# Substitutions in a minibinder against a TraR/DksA family regulator

Our target was a TraR/DksA family transcriptional regulator from Myxococcia.

Target sequence: MTEALDTTSLVATLKGQLAVLEARLERIQRHQQNASTEPSHDWIERAAERSNDEVVEALAPKTIREIAAVKRALERLDAGDGLLCEGCDEPIDPRRLAILPEATTCAKCAI

Starting binder sequence: SRRSAKEIIEEAFRLVREGGSIEALKEAYELLEDAAENVDDDIEEGAFEKAIDTVIDYFLDRLPD

Predicted complex (target, then binder):
């Protein structure tokens, strides 16, 4: 009765995710630019800024990796391979794709 | 016994709702990241990743400037 994910719906979801992630990366990059140009003079405020800057610095590479994963998934869907695991060529669990549309590997191959 | 993915996500979102501070959001982010790194279930991994996305946006909204 319930079918596998519709690829048209999956593509639409991924394109929406891509837009969100690209906007997030822009916000992260803006924060990194502002932090480097005029840090606070107050030592307590500077300690808080440094702690937040460390989190933001970790988010940038994570966001870049997520964008690459979404773009890769869209590329594979366009080629007709988007429902298959890159690692083992078995179908990716539809429940995994429902929650993680950008998955290109099954959980075992995702390492 | 080990906490379920649902319990961990609820804890993270409680920190967001009740704290609302950037420190609470940072704590929620770190809790979810640690959980996502240690899960071996496909569905739970996806649930953690979605929760992380929500917390990241709230954290960025609370940054100065």
């Amino acid at each position: 009765m319930t079918e596998a994910l519709d690829t048209t719906s999956l593509v639409a979801t991924l394109k929406g995710q891509l837009a969100v992630l690209e906007a997030r990366l822009e916000r992260i990059q803006r924060h990194q630019q502002n932090a480097s140009t005029e840090p606070s003079h107050d030592w307590i405020e500077r300690a808080a800024e440094r702690s937040n800057d460390e989190v933001v610095e970790a988010l940038a590479p994570k966001t870049i990796r997520e964008i690459a994963a979404v773009k890769r998934a869209l590329e594979r869907l366009d080629a007709g391979d988007g429902l298959l695991c890159e690692g083992c060529d078995e179908p990716i669990d539809p429940r995994r794709l429902a929650i993680l549309p950008e998955a290109t590997t099954c959980a075992k191959c995702a390492i | 016994s080990r906490r379920s993915a649902k319990e961990i996500i609820e804890e993270a979102f409680r920190l967001v709702r009740e704290g609302g501070s950037i420190e609470a959001l940072k704590e929620a982010y770190e809790l979810l990241e640690d959980a996502a790194e240690n899960v071996d279930d496909d569905i739970e991994e996806g649930a953690f990743e979605k929760a992380i996305d929500t917390v990241i946006d709230y954290f960025l909204d609370r940054l100065p400037d």

Every structure and binding outcome here was predicted by computer, and none was measured at the bench.

## Step 1: p.Ala47Ile and p.Leu63Thr

We began with two binder residues. Ala47, in helix 3, grazed the target's Ile99, while Leu63, in the loop beyond, rested against its His31 and Asn52. With both substitutions present, the binder's hold was predicted to loosen, so the starting design remained the current lead.

The variant could not be placed on the target with confidence. Isoleucine may have crowded one site, or the small, polar threonine may have underfilled the other.

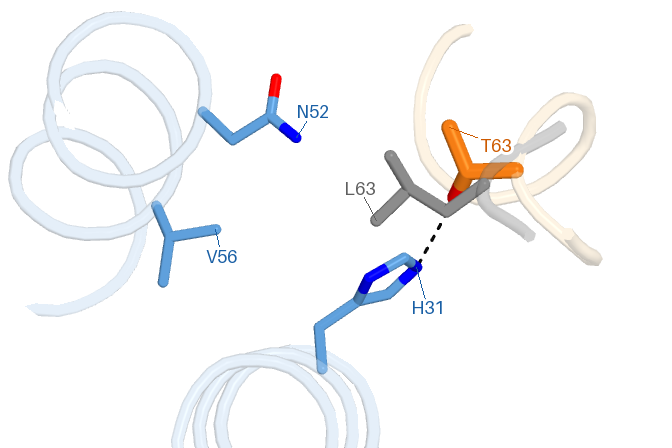
The binder's p.Leu63Thr beside target His31, Asn52 and Val56, with the old side chain gray, the new one orange and target residues blue. The close-ups each come from a single predicted structure, whose polar contacts are dashed; the description keeps to bonds found in a majority of the models.

## Step 2: p.Glu33Gln and p.Glu45Arg

Both binder glutamates formed salt bridges: Glu33, in helix 2, with the target's Lys62, and Glu45, in helix 3, with its Arg96. Our calculations indicated that the pair was roughly neutral toward complex formation, and the current lead stood.

Gln33 only brushed Lys62, and Arg45 found no stable partner. But the binder's Asp53 and Asp42 picked up bridges to Lys62 and Arg96, respectively, which may have covered the loss.

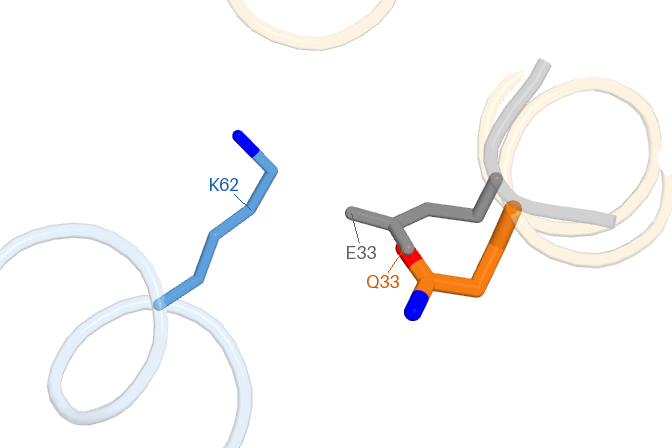
The binder's p.Glu33Gln near target Lys62.

## Step 3: p.Leu63Ile

Here the binder's Leu63, lying against the target's His31 and Asn52, was exchanged for its isomer. The predicted effect on the hold: neither tighter nor looser. We kept the current lead.

Isoleucine met the same residues, suggesting that a similar hydrophobic volume served despite different branching.

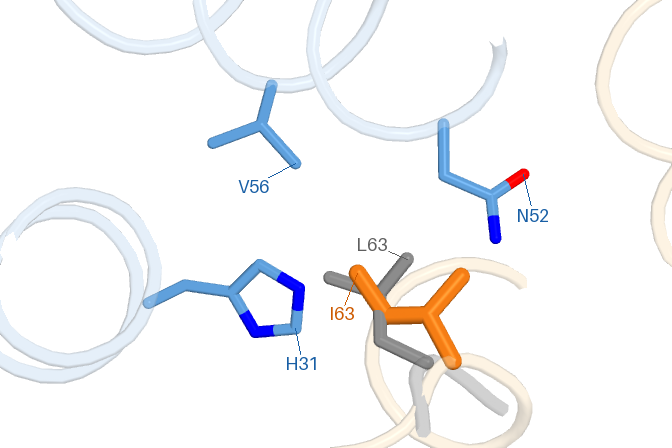
The binder's p.Leu63Ile with target His31, Asn52 and Val56.

## Step 4: p.Ile8Val and p.Glu49Arg

The binder's Ile8, in helix 1, had no lasting contact with the target. Its Glu49, in helix 3, bridged to the target's Lys62 but also sat near the like-charged Glu66. Provided both substitutions were present, the modelled hold tightened greatly, and this became the current lead.

Val8 stayed out of the interface. Arg49 lay against the target's Leu100 and bridged to Glu102. Elsewhere, binder Lys26 paired with target Glu54, binder Asp42 paired with target Arg96, and binder Glu45 settled against Leu100. Trading repulsion for attraction at position 49 was a plausible explanation, although this step did not separate the substitutions.

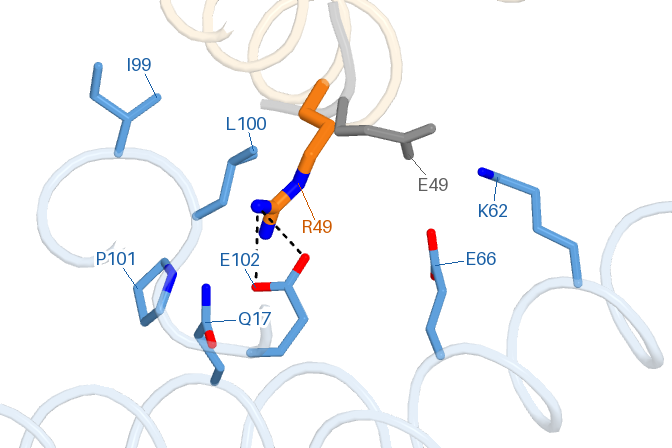
The binder's p.Glu49Arg among target Lys62, Glu66, Leu100 and Glu102.

## Step 5: p.Leu63Phe

Next, an aromatic ring replaced the binder leucine that lay against the target's His31 and Asn52. Our calculations indicated that this strongly disfavored complex formation, leaving the current lead in place.

No reliable binding arrangement emerged. Since isoleucine had been tolerated, the ring was perhaps too bulky or rigid for the site.

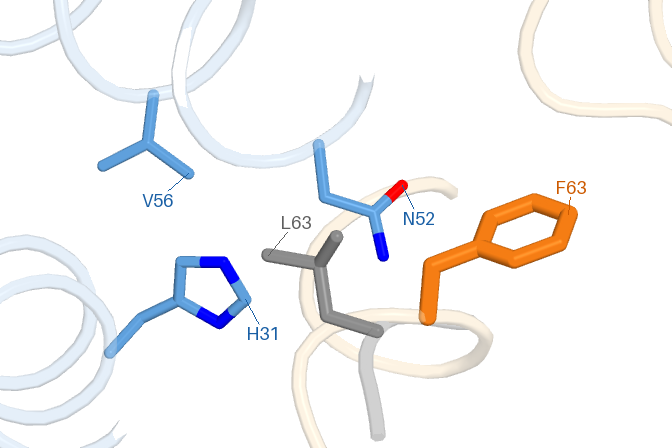
The binder's p.Leu63Phe beside target His31, Asn52 and Val56.

## Step 6: p.Glu45Arg and p.Asp53Leu

In binder helix 3, Glu45 now leaned on the target's Leu100, and Asp53 bridged to its Arg24. The computed effect of replacing both: a much looser hold. Neither substitution was kept.

Arg45 again lacked a stable partner. Leu53 touched the target's Arg24 and Glu66 but could offer those charges no pairing, and the bridges from binder Lys26 and Arg49 disappeared. Because p.Glu45Arg had been part of a neutral pair earlier, Asp53 looked the likelier loss, though the background differed.

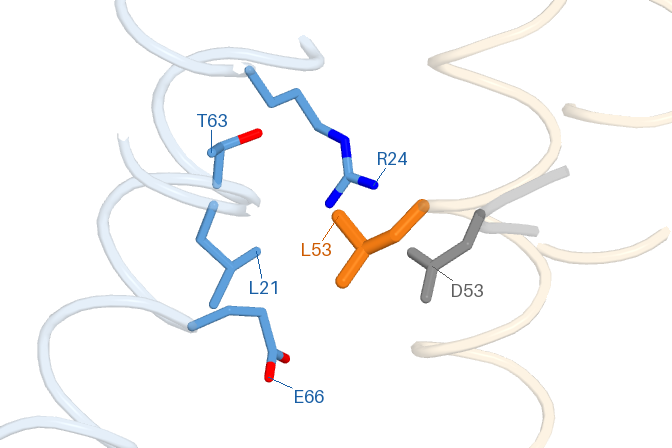
The binder's p.Asp53Leu near target Arg24 and Glu66.

## Step 7: p.Arg49Gln

The binder's Arg49 rested on the target's Leu100 and paired with Glu102. With glutamine in its place, the hold was predicted to loosen sharply, so the current lead stood.

Gln49 merely skimmed the target's Lys62 and Glu66, and the bridge from binder Lys26 to target Glu54 also went. This single substitution isolated the arginine's importance, which probably lay in its reach and positive charge.

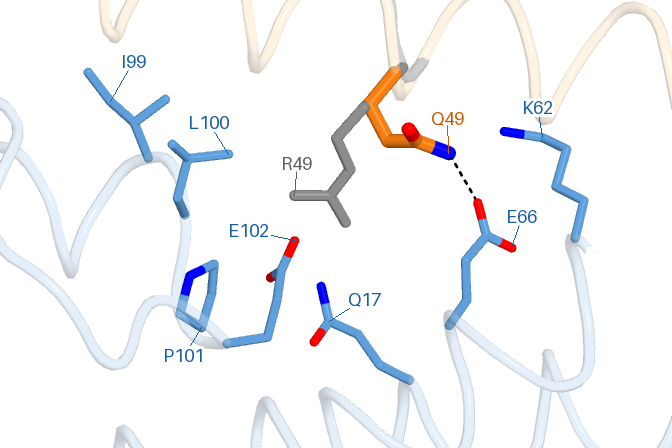
The binder's p.Arg49Gln with target Lys62, Glu66, Leu100 and Glu102.

## Step 8: p.Arg49Asp

The same binder arginine, with its contacts to target Leu100 and Glu102, now gave way to a short acid. Our calculations indicated that complex formation was heavily disfavored, and we retained the current lead.

Asp49 bridged to the target's Lys62, as the original glutamate had, while binder Glu45 left Leu100. Apparently, pairing with Lys62 was a poor exchange for reaching the target loop that carried Glu102.

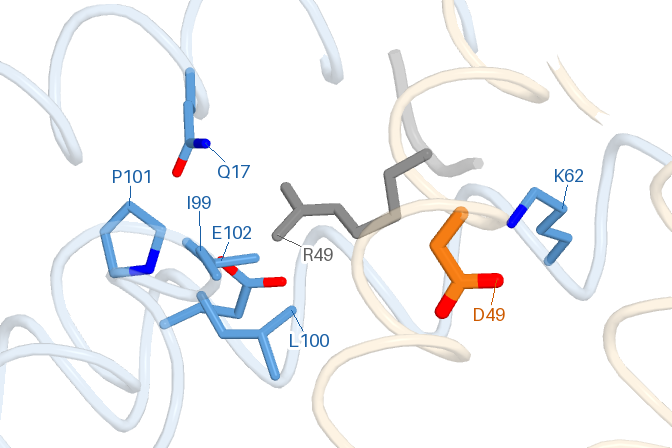
The binder's p.Arg49Asp with target Lys62, Leu100 and Glu102.

## Step 9: p.Ile56Glu

Ile56, in binder helix 3, nestled against the target's Arg24 and Leu59. The predicted effect of glutamate here: a far looser hold. The current lead was unchanged.

Yet Glu56 formed salt bridges with the target's Arg24 and Lys62. It also lay against Leu59 and near the negative Glu66, so the cost of partly burying a charge, plus repulsion, may have outweighed those bridges.

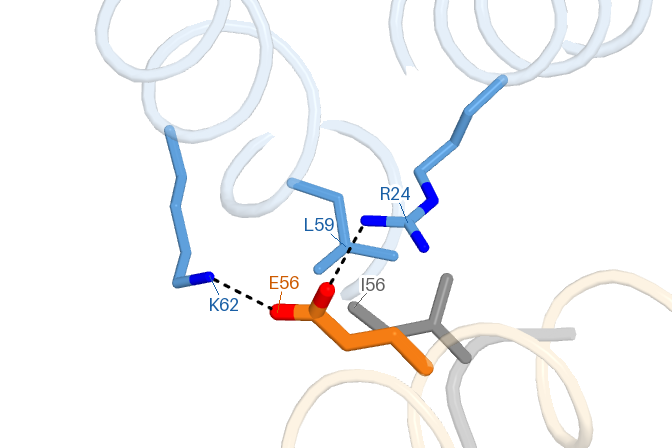
The binder's p.Ile56Glu among target Arg24, Leu59 and Lys62.

## Step 10: p.Glu33Met and p.Asp61Glu

The binder's Glu33 paired with the target's Lys62, and its Asp61, late in helix 3, paired with the target's Arg27. Provided both substitutions were present, the computed hold tightened, and the variant became the current lead.

Met33 lay against Lys62, while Glu61 had no persistent partner, so both salt bridges were gone. Methionine may have suited lysine's hydrocarbon stem, and glutamate generally favors helices more than aspartate does. We could not assign the gain to either alone.

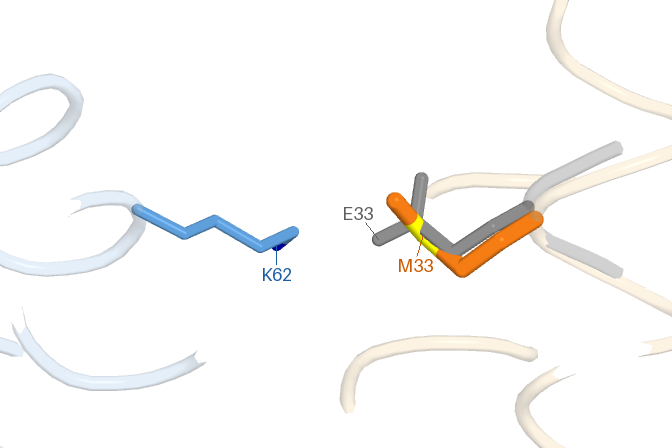
The binder's p.Glu33Met beside target Lys62.

## Step 11: p.Asp42Asn and p.Glu61Phe

Asp42, early in binder helix 3, leaned on the target's Arg96 and bridged to it, whereas binder Glu61 had no regular contact. Our calculations indicated that the pair strongly disfavored complex formation, so neither substitution went forward.

Asn42 kept a hydrogen bond to Arg96, and binder Glu45 took over the salt bridge. Phe61 found nothing to settle on. Losing the charge at 42 or exposing a greasy ring at 61 could each have contributed.

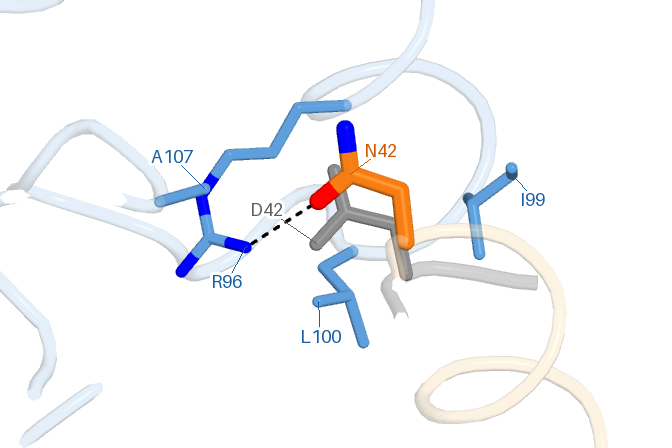
The binder's p.Asp42Asn near target Arg96, Ile99 and Leu100.

## Step 12: p.Ile56Tyr

We returned to the binder's Ile56, seated against the target's Arg24 and Leu59. The modelled effect of tyrosine on the hold: much looser. The current lead stood.

The complex had no dependable predicted arrangement. Taken with the glutamate result, this suggested a site suited to a compact, nonpolar side chain.

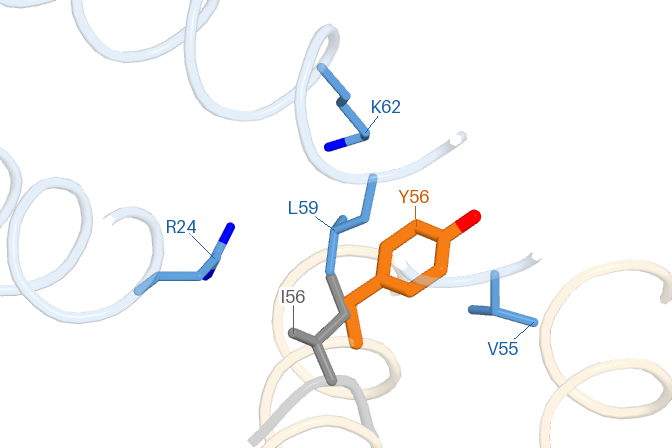
The binder's p.Ile56Tyr among target Arg24, Val55, Leu59 and Lys62.

## Step 13: p.Lys26Asn

Lys26, in binder helix 2, hydrogen-bonded to the target's Ser51 and lay along Val55. With asparagine there, the hold was expected to loosen greatly, and we stayed with the current lead.

This variant could not be positioned confidently either. Asparagine was probably too short to reproduce lysine's contacts, and it is also less comfortable in a helix.

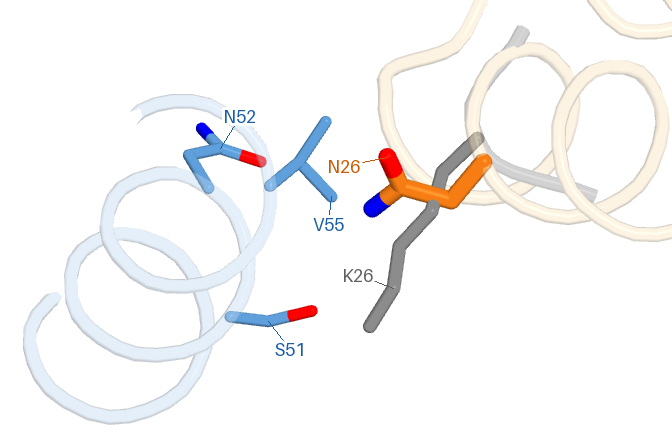
The binder's p.Lys26Asn, overlaid on the earlier design's pose, with target Ser51, Asn52 and Val55.

## Step 14: p.Asp42Tyr and p.Arg49Val

The binder's Asp42 and Arg49 bridged to the target's Arg96 and Glu102, respectively. Our calculations indicated that replacing both strongly disfavored complex formation. Neither substitution was kept.

Tyr42 spread across the target's Arg95, Arg96 and Ile99, and Val49 touched Leu100. That packing apparently could not repay the lost bridges. Since removing Arg49 alone had already been costly, we could not judge the tyrosine separately.

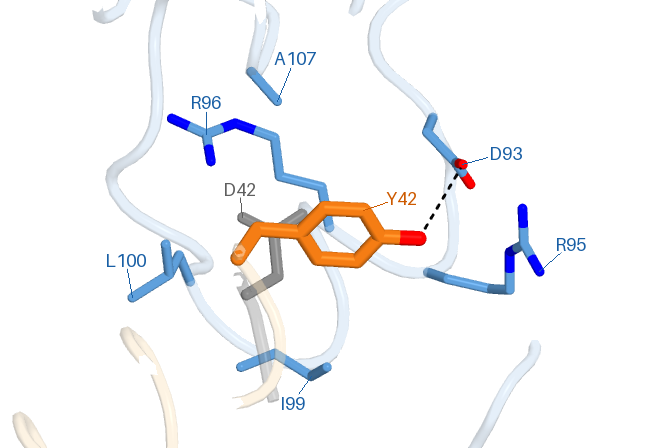
The binder's p.Asp42Tyr near target Arg95, Arg96 and Ile99.

## Step 15: p.Phe59Ile

Phe59, in binder helix 3, covered the target's Asn52, Val55, Val56 and Leu59. The predicted effect of isoleucine: a tighter hold. This became the current lead.

Ile59 only grazed the target's Val55 and Leu59. Nearby, binder Pro64 came to rest on target His31, while binder Leu63 left target Asn52. The smaller side chain may have let this end of the binder seat differently, but the contacts alone did not explain the gain.

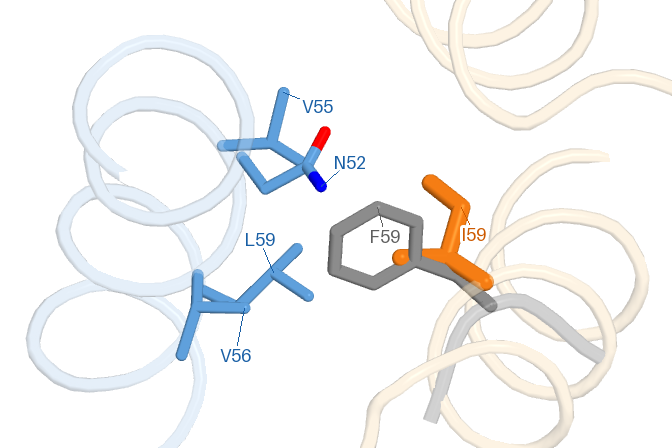
The binder's p.Phe59Ile with target Asn52, Val55, Val56 and Leu59.

## Step 16: p.Gly46Ala

Gly46, in binder helix 3, lightly touched the target's Ile99 and Leu100. With a methyl group added, the hold was predicted to loosen, so the current lead remained.

Ala46 made the same light contacts, and binder Lys26 and Asp42 even gained partners. The loss had no clear explanation, though glycine may have allowed a closer approach.

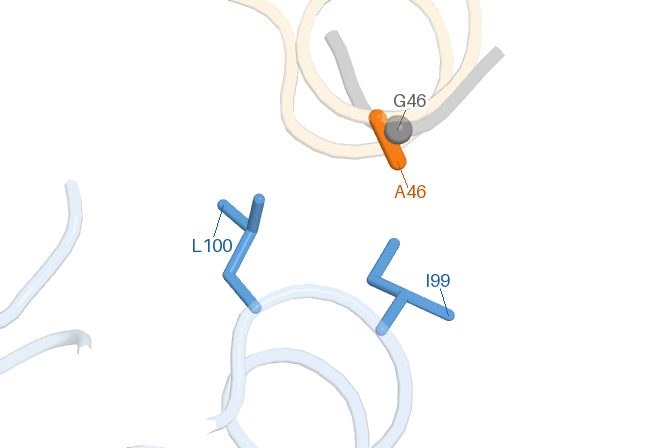
The binder's p.Gly46Ala beside target Ile99 and Leu100.

## Step 17: p.Gly20Ala and p.Glu30Phe

Neither Gly20, in a binder loop, nor Glu30, in binder helix 2, touched the target consistently. Our calculations indicated that the pair disfavored complex formation, and the current lead stood.

Ala20 remained out of contact, Phe30 just brushed the target's Glu54, Val55 and Ala58, and binder Leu63 slipped off target Val56. A poorly buried ring or a stiffened loop might have been responsible.

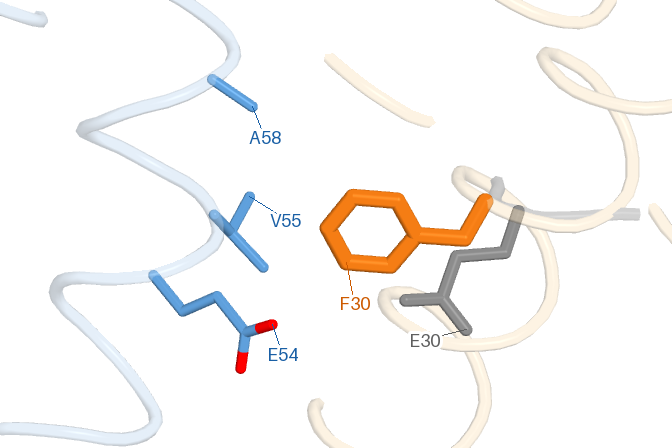
The binder's p.Glu30Phe near target Glu54, Val55 and Ala58.

## What the predictions favored

The best design came from step 15 and carried p.Ile8Val, p.Glu33Met, p.Glu49Arg, p.Phe59Ile and p.Asp61Glu. It was predicted to bind far better than the starting design, with a confidently modelled interface.

Final binder sequence: SRRSAKEVIEEAFRLVREGGSIEALKEAYELLMDAAENVDDDIEEGAFRKAIDTVIDYILERLPD

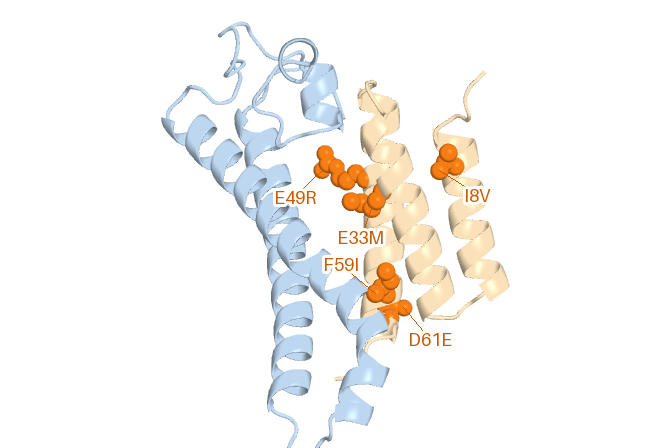
The final complex, with the target pale blue, the binder pale orange and side chains that differ from the start as orange spheres.

So what did this target want? The predictions favored a long, positive side chain at binder position 49, where arginine paired with the target's Glu102 and hydrogen-bonded to the backbone of Ile99. They favored keeping binder Asp42 opposite target Arg96, and binder Asp53 and Asp57 opposite target Arg24, although none of these acids was tested alone.

Along the target's helices, the predictions favored medium-sized aliphatic side chains: binder Ile56 against target Arg24, Leu59 and Lys62, leucine or isoleucine at 63 near target His31, and isoleucine over phenylalanine at 59. Binder Lys26 was worth keeping against target Val55, as was glycine at 46. Binder Tyr29, Met33, Glu45, Leu60 and Pro64 completed the packing.

The things to avoid, by these predictions, were large rings at binder positions 56 and 63, an acid at 56, and shorter or uncharged replacements at 26 and 49. Extra contacts, even salt bridges, did not reliably mean a tighter predicted hold.